The target was sporulation protein YabP from Bacillaceae.

Target sequence: MDSTGGKTVEHDVTMRGRKVIEITGVKQVESFDSEEFLLETVMGFLSIRGQNLQMKNLDVDKGVVSIKGKVYDLVYVDEHGGDKAKGLFSKLFK

Starting nanobody, numbered sequentially rather than by an antibody scheme: QVQLQESGGGLVQAGGSLRLSCAASGTTISNKIMGWYRQAPGKQREWVAGINTRGNTDYADFVKGRFTISRDNAKNTVFLQMNSLKPEDTAVYYCNRLKPFRYYDDDPWGKGTQVTVSS

Here is the predicted structure of the unmutated complex.
Amino acid sequence: MDSTGGKTVEHDVTMRGRKVIEITGVKQVESFDSEEFLLETVMGFLSIRGQNLQMKNLDVDKGVVSIKGKVYDLVYVDEHGGDKAKGLFSKLFK
Amino acid sequence: QVQLQESGGGLVQAGGSLRLSCAASGTTISNKIMGWYRQAPGKQREWVAGINTRGNTDYADFVKGRFTISRDNAKNTVFLQMNSLKPEDTAVYYCNRLKPFRYYDDDPWGKGTQVTVSS
């Protein structure tokens, strides 16, 4: 069902040439530097690690982040692999 | 190379206060989630407090209401205000960035700052 009055909040990860990665469904950029990005997405917290990572584009309203650099890992850091006592530190302090 | 320098520890009587500082160099903390940790002799290092990039904070239950984490991004520094100190708070205190649960440990730890609380 397509809602013309609502936002599309699909979470996709597209990597082109292992040089650029575009992530949709992003709610917040929690932290970043040239070696790691931590994103809150509609599908959970996503850690992206790599080398010479740079935020090429950030569109908070559309929930899109583009990262340039050489990606090594993409890992979802949620309850299945982590601490269950506080639900990922109360969603990393809200 | 990232360097973290903790300071402000010392000897204090129970009920007293201390303010710890953690100056970072070789990295910018404003875009990172930062935390304080502590390690008592013979125990594992444990998380104490954290502050995200938006300034929101959280605390381990054993320090809630007594400790306050803050940061000054212009000085690239994180602070821990410790009030109502108890002998159980005796430990070496460290700062570092908070990492995802999947383990990846290539950030160095500083030497820490000793906090000793006498009864």
């Amino acid at each position: 069902m397509d809602s013309t009055g609502g936002k599309t909040v699909e979470h996709d990860v597209t990597m082109r040439g292992r040089k650029v990665i575009e992530i949709t469904g992003v709610k917040q950029v929690e932290s970043f530097d040239s070696e790691e990005f931590l994103l809150e997405t509609v599908m959970g917290f996503l850690s992206i690690r790599g080398q010479n990572l740079q935020m090429k584009n950030l569109d908070v309203d559309k929930g899109v982040v583009s990262i340039k650099g050489k990606v090594y890992d993409l890992v979802y850091v949620d309850e299945h692999g982590g601490d269950k006592a506080k639900g990922l530190f109360s969603k990393l302090f809200k | 190379q990232v360097q973290l320098q903790e300071s402000g520890g010392g000897l204090v009587q129970a009920g007293g206060s201390l303010r710890l500082s953690c100056a970072a160099s070789g990295t910018t903390i404003s875009n990172k989630i930062m935390g304080w940790y502590r390690q008592a002799p013979g125990k594992q290092r444990e998380w104490v407090a954290g502050i995200n990039t938006r300034g929101n904070t959280d605390y381990a239950d054993f320090v809630k209401g007594r400790f306050t984490i803050s940061r000054d991004n212009a000085k690239n520094t994180v602070f821990l205000q410790m009030n109502s100190l108890k002998p159980e708070d005796t430990a070496v205190y460290y700062c570092n960035r908070l990492k995802p649960f999947r383990y990846y440990d290539d950030d160095p730890w500083g030497k820490g700052t000793q906090v000793t609380v006498s009864s």

All structures and outcomes here were computed, and none was confirmed by experiment.

## Design 1: position 30

Isoleucine in place of Ser30 on the binder left predicted binding about level with the starting design. Neither side chain held a steady contact with the target, so the extra hydrophobic bulk apparently had nothing to rest against. The starting design remained the baseline.

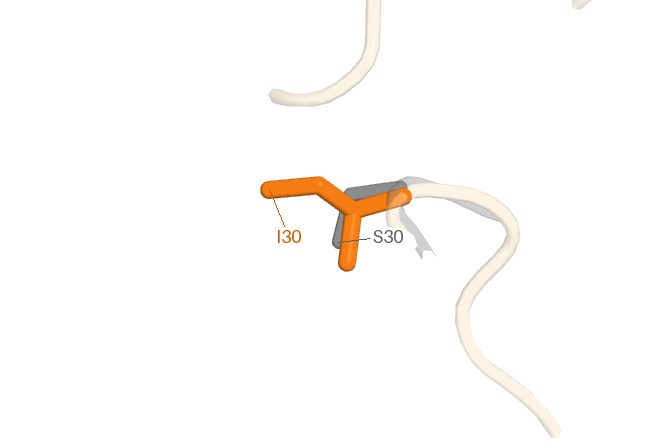
Isoleucine in place of Ser30, with the old side chain gray and the new one orange; target residues, blue in these close-ups, are too distant to appear. Here and below, any dashes link polar atoms that lie close in one sampled model; the description keeps to bonds found in a majority of the models.

## Design 2: positions 32 and 99

With arginine in place of both Lys32 and Lys99, the bottom line was improved predicted binding. In CDR1, Arg32 kept the lysine's packing and salt bridge with target Asp33. In CDR3, Arg99 bridged to target Glu36 where lysine had made no steady contact, although it also approached the like-charged target Arg49. Binder Arg97 gained a bridge to target Glu35. Fuller pairing with this acidic patch plausibly helped, and both mutations entered the baseline.

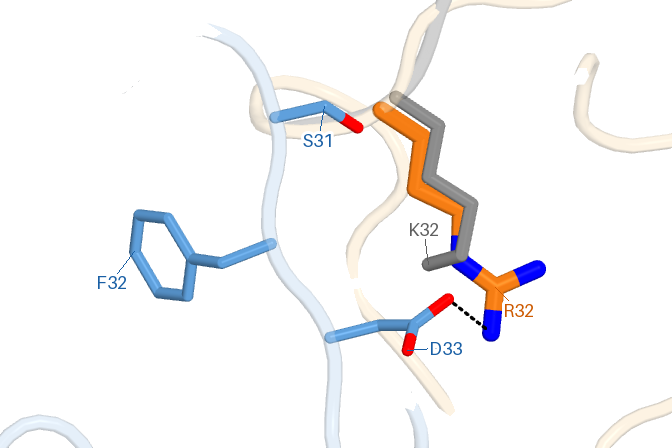
Arginine in place of Lys32, beside target Ser31, Phe32 and Asp33.

## Design 3: position 53

For asparagine in place of Thr53, the predicted outcome was a loss of affinity. This CDR2 threonine had only grazed target Glu30, whereas asparagine hydrogen-bonded to that residue's backbone. The contacts did not explain the decline, and threonine was retained.

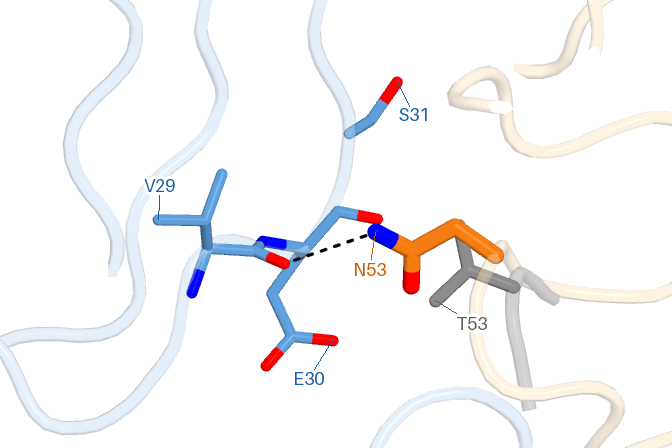
Asparagine in place of Thr53, near target Val29, Glu30 and Ser31.

## Design 4: positions 52, 58 and 104

Threonine in place of Asn52, tyrosine in place of Asp58 and arginine in place of Tyr104 made predicted binding far weaker than the baseline's. No reliable pose emerged. Previously, binder Asn52 and Asp58 had both rested against target Phe93, with Asn52 also hydrogen-bonding to the backbone of target Leu92. Disturbing this CDR2 surface may have been costly, but no single mutation could be blamed. All were dropped.

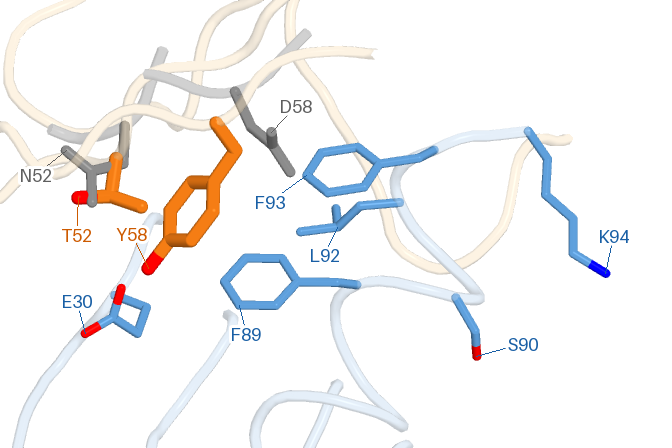
Tyrosine in place of Asp58 and threonine in place of Asn52, with target Phe89, Leu92, Phe93 and Lys94.

## Design 5: positions 31 and 99

After aspartate in place of Asn31 and isoleucine in place of Arg99, modelled binding moved sharply downward. The binder could not be placed with confidence. Isoleucine could not reproduce the arginine's salt bridge to target Glu36. Asn31 had paired backbone to backbone with target Phe32, so aspartate would have brought negative charge near target Asp33. Either could have hurt, and neither was kept.

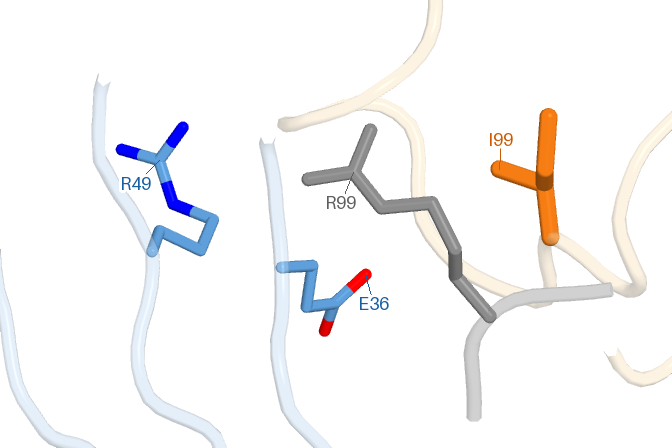
Isoleucine in place of Arg99, laid onto the earlier pose beside target Glu36 and Arg49.

## Design 6: positions 31 and 33

The design with lysine in place of Asn31 and histidine in place of Ile33 was predicted to be a weaker binder than the baseline. Lys31 preserved the backbone pairing with target Phe32. His33 kept the isoleucine's contacts with target Ser31 and Phe93 and also reached Glu30 and Phe89. However, the pose shifted, and binder Trp47 and Asn56 lost their packing on target Phe93, which may have outweighed the gains. The baseline stood.

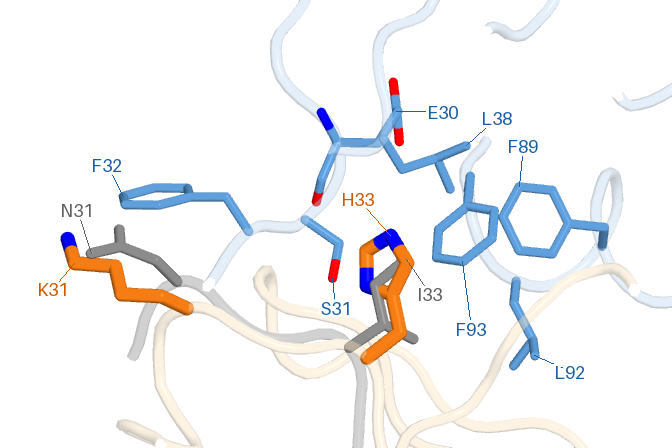
Histidine in place of Ile33 and lysine in place of Asn31, with target Glu30, Ser31, Phe32, Phe89 and Phe93.

## Design 7: positions 54 and 58

Serine in place of Arg54 and asparagine in place of Asp58 took predicted binding far below the baseline. The pose became too uncertain to interpret. Serine could not replace the arginine's salt bridge to target Glu30, while asparagine removed the charge from a residue lying against target Phe93. Their separate effects were unknown, and both were discarded.

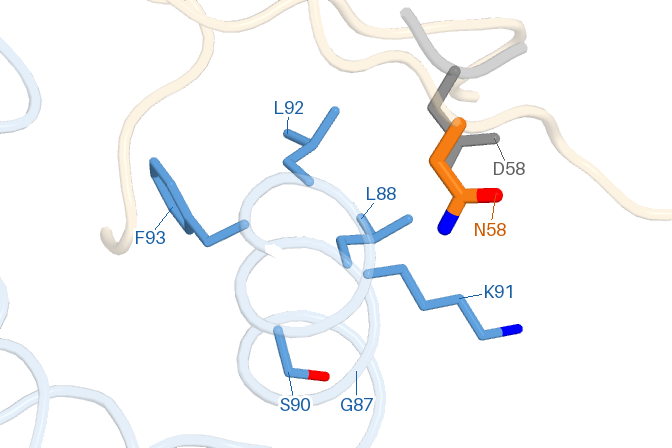
Asparagine in place of Asp58, near target Ser90, Lys91, Leu92 and Phe93.

## Design 8: positions 97 and 101

Tryptophan in place of Arg97 and asparagine in place of Phe101 came out with poorer predicted binding. Arg97 had bridged to target Asp33 and Glu35, whereas tryptophan found no lasting contact. Phe101 had covered target Val75, Val77 and His80; asparagine kept Val75 but otherwise turned to polar partners, including Asp73. Binder Arg99 took over the lost bridges, apparently without making up for the missing charge or aromatic packing. Neither mutation was adopted.

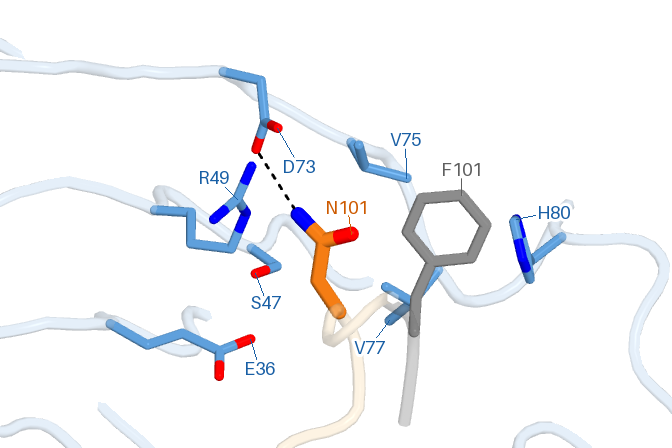
Asparagine in place of Phe101, with target Asp73, Val75, Val77 and His80.

## Design 9: positions 52, 101 and 104

For threonine in place of Asn52, tyrosine in place of Phe101 and phenylalanine in place of Tyr104, the prediction was reduced affinity. Thr52 touched target Phe89 but lacked the asparagine's contacts with Leu92 and Phe93. Tyr101 left target Val75 and hydrogen-bonded to the Asp78 backbone, while position 104 stayed peripheral. The pose shifted, and binder Trp47 and Asn56 again came off target Phe93, a possible cause. The baseline was unchanged.

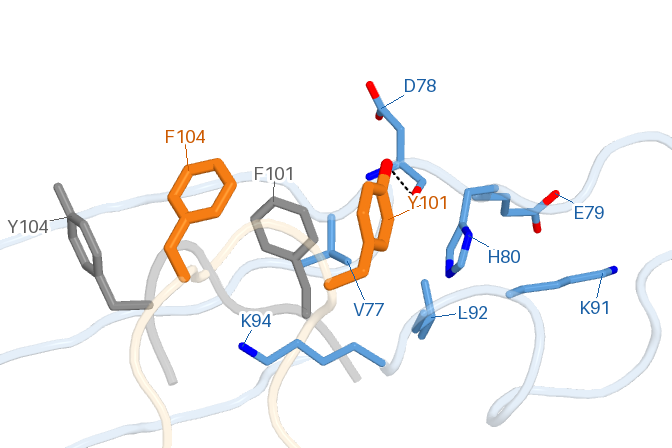
Tyrosine in place of Phe101 and phenylalanine in place of Tyr104, with target Val77, Asp78, His80, Leu92 and Lys94.

## Design 10: positions 32, 51 and 97

Against the baseline, tyrosine in place of Arg32, valine in place of Ile51 and leucine in place of Arg97 gave much weaker computed binding. No dependable pose was found. Both arginines had paired with target Asp33, and Arg97 also with Glu35, whereas Ile51 had merely brushed target Phe93. Losing the positive charges seemed the likelier cause, and the set was rejected.

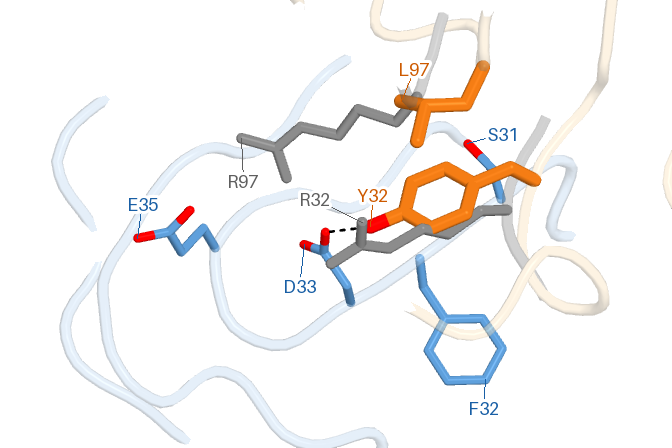
Tyrosine in place of Arg32 and leucine in place of Arg97, near target Ser31, Phe32, Asp33 and Glu35.

## Design 11: position 107

With lysine in place of Asp107, modelled binding moved upward. Neither residue contacted the target steadily at this CDR3 position, but binder Arg32 gained a hydrogen bond to target Ser31, packing on Phe32 and a salt bridge to Glu36. The aspartate had lain near target Glu35 in design 1, so reversing its charge may have eased the approach to the acidic patch. This became the baseline.

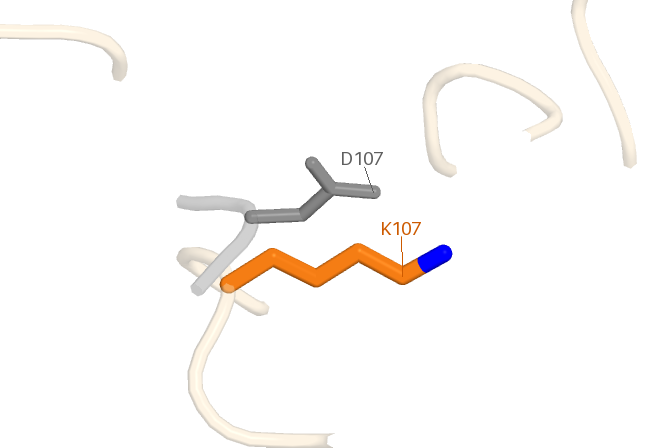
Lysine in place of Asp107, with no target residue near enough to show.

## Design 12: positions 32, 99 and 107

The design with lysine in place of Arg32, histidine in place of Arg99 and aspartate in place of Lys107 was expected to bind more weakly than the baseline. Lys32 kept only its packing on target Asp33. His99 offered a hydrogen bond to target Glu36 where arginine had bridged to Glu35 and Glu36. Asp107 made no steady contact but restored a negative charge. The weakened charge pairing fitted the decline, and nothing was carried forward.

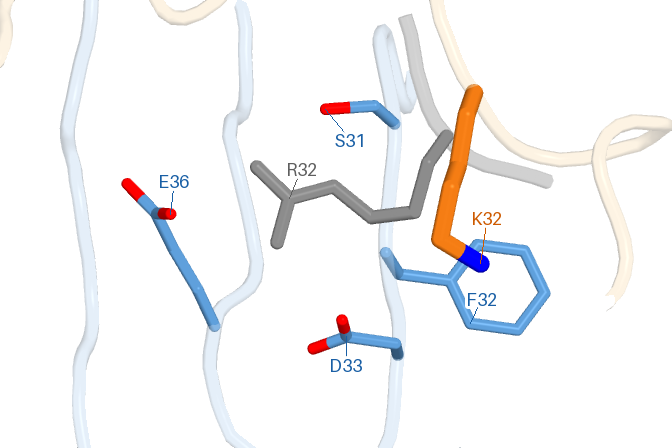
Lysine in place of Arg32, beside target Ser31, Phe32, Asp33 and Glu36.

## Design 13: position 51

Phenylalanine in place of Ile51 left predicted binding essentially flat. Both side chains made only glancing contact with target Phe93, so the ring seemingly added little useful surface. Isoleucine stayed.

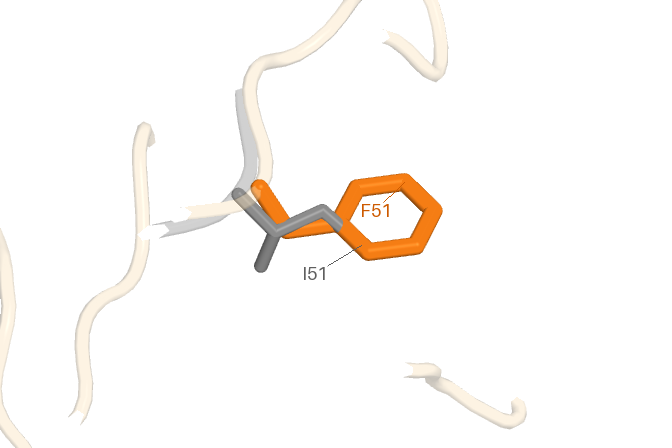
Phenylalanine in place of Ile51, with no target residue within drawing range.

## Design 14: positions 97, 98 and 100

Lysine in place of Arg97, with phenylalanine in place of both Leu98 and Pro100, improved predicted binding. Lys97 maintained the bridges to target Asp33 and Glu35. Phe98 stayed on target Phe89 and exchanged Phe93 for Leu92. Phe100 kept the proline's contacts with target Leu38 and Val77 and extended to Phe89 and Leu92. Binder Tyr103 and Asp105 also engaged target Arg49. Broader hydrophobic packing with the charge preserved was a plausible explanation, and all three mutations joined the baseline.

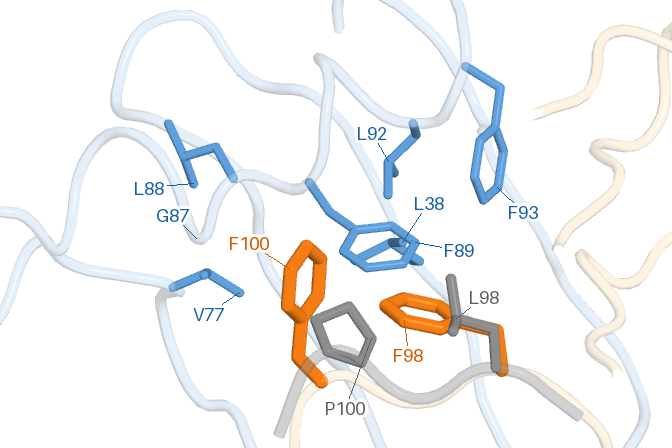
Phenylalanine in place of Pro100 and Leu98, with target Leu38, Val77, Phe89, Leu92 and Phe93.

## Design 15: position 50

For tyrosine in place of Gly50, the predicted outcome was a large loss of affinity. This CDR2 glycine had sat just within reach of target Phe93. Tyrosine packed against target Leu88 and Leu92, but binder Trp47, Asn52 and Asn56 all lost Phe93. The bulky ring probably took up room that the target's phenylalanine needed, and glycine was kept.

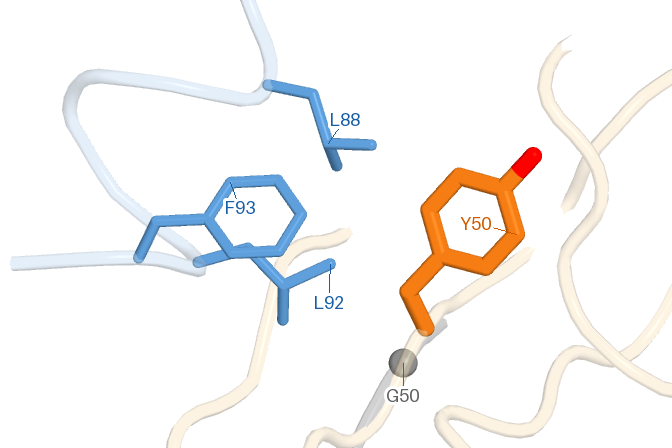
Tyrosine in place of Gly50, with target Leu88, Leu92 and Phe93.

## Design 16: positions 32, 99 and 103

Histidine in place of Arg32, isoleucine in place of Arg99 and aspartate in place of Tyr103 gave far weaker predicted binding than the baseline. His32 still touched target Asp33 but formed no salt bridge, and Ile99 lost target Glu36. Asp103 gave up the tyrosine's packing on target Arg49 and Asp73. Lost charge pairing and packing probably both contributed, and the mutations were dropped.

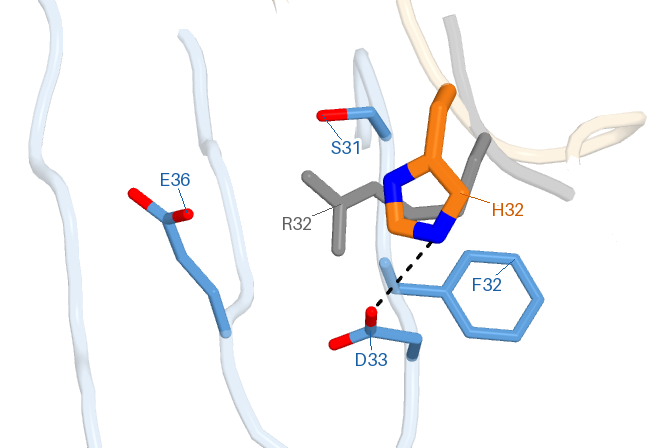
Histidine in place of Arg32, near target Ser31, Phe32, Asp33 and Glu36.

## Final design and what the predictions favored

Design 14 was the best overall, with a confidently modelled interface and much better predicted binding than the start. It carried the mutations to Arg32, Lys97, Phe98, Arg99, Phe100 and Lys107.

Final sequence: QVQLQESGGGLVQAGGSLRLSCAASGTTISNRIMGWYRQAPGKQREWVAGINTRGNTDYADFVKGRFTISRDNAKNTVFLQMNSLKPEDTAVYYCNKFRFFRYYDDKPWGKGTQVTVSS

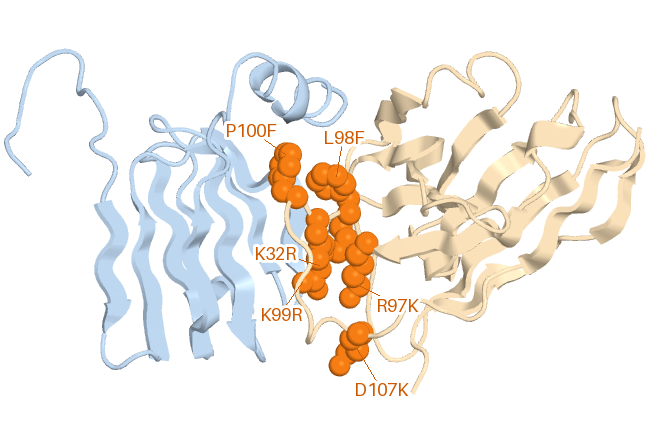
The final complex, with the target pale blue, the binder pale orange and the side chains changed from the start as orange spheres.

The predictions favored positive charge facing target Asp33, Glu35 and Glu36: arginine at binder positions 32 and 99, either arginine or lysine at 97, and lysine at 107, which bridged to Glu35 in the final model. They also favored phenylalanines at 98, 100 and 101, together covering target Leu38, Val75, Val77, Phe89 and Leu92. Alongside, binder Tyr103 and Asp105 met target Arg49, and binder Asn31 paired with the backbone of target Phe32.

Target Phe93 was best accommodated by binder Ile33, Trp47, Asn52, Asn56 and Asp58, with glycine leaving room at 50. The changes to avoid, on these predictions, were bulk at position 50, substitutions that pulled this surface off Phe93, and removal of positive charge opposite the acidic patch, although most of these were tested only in combination.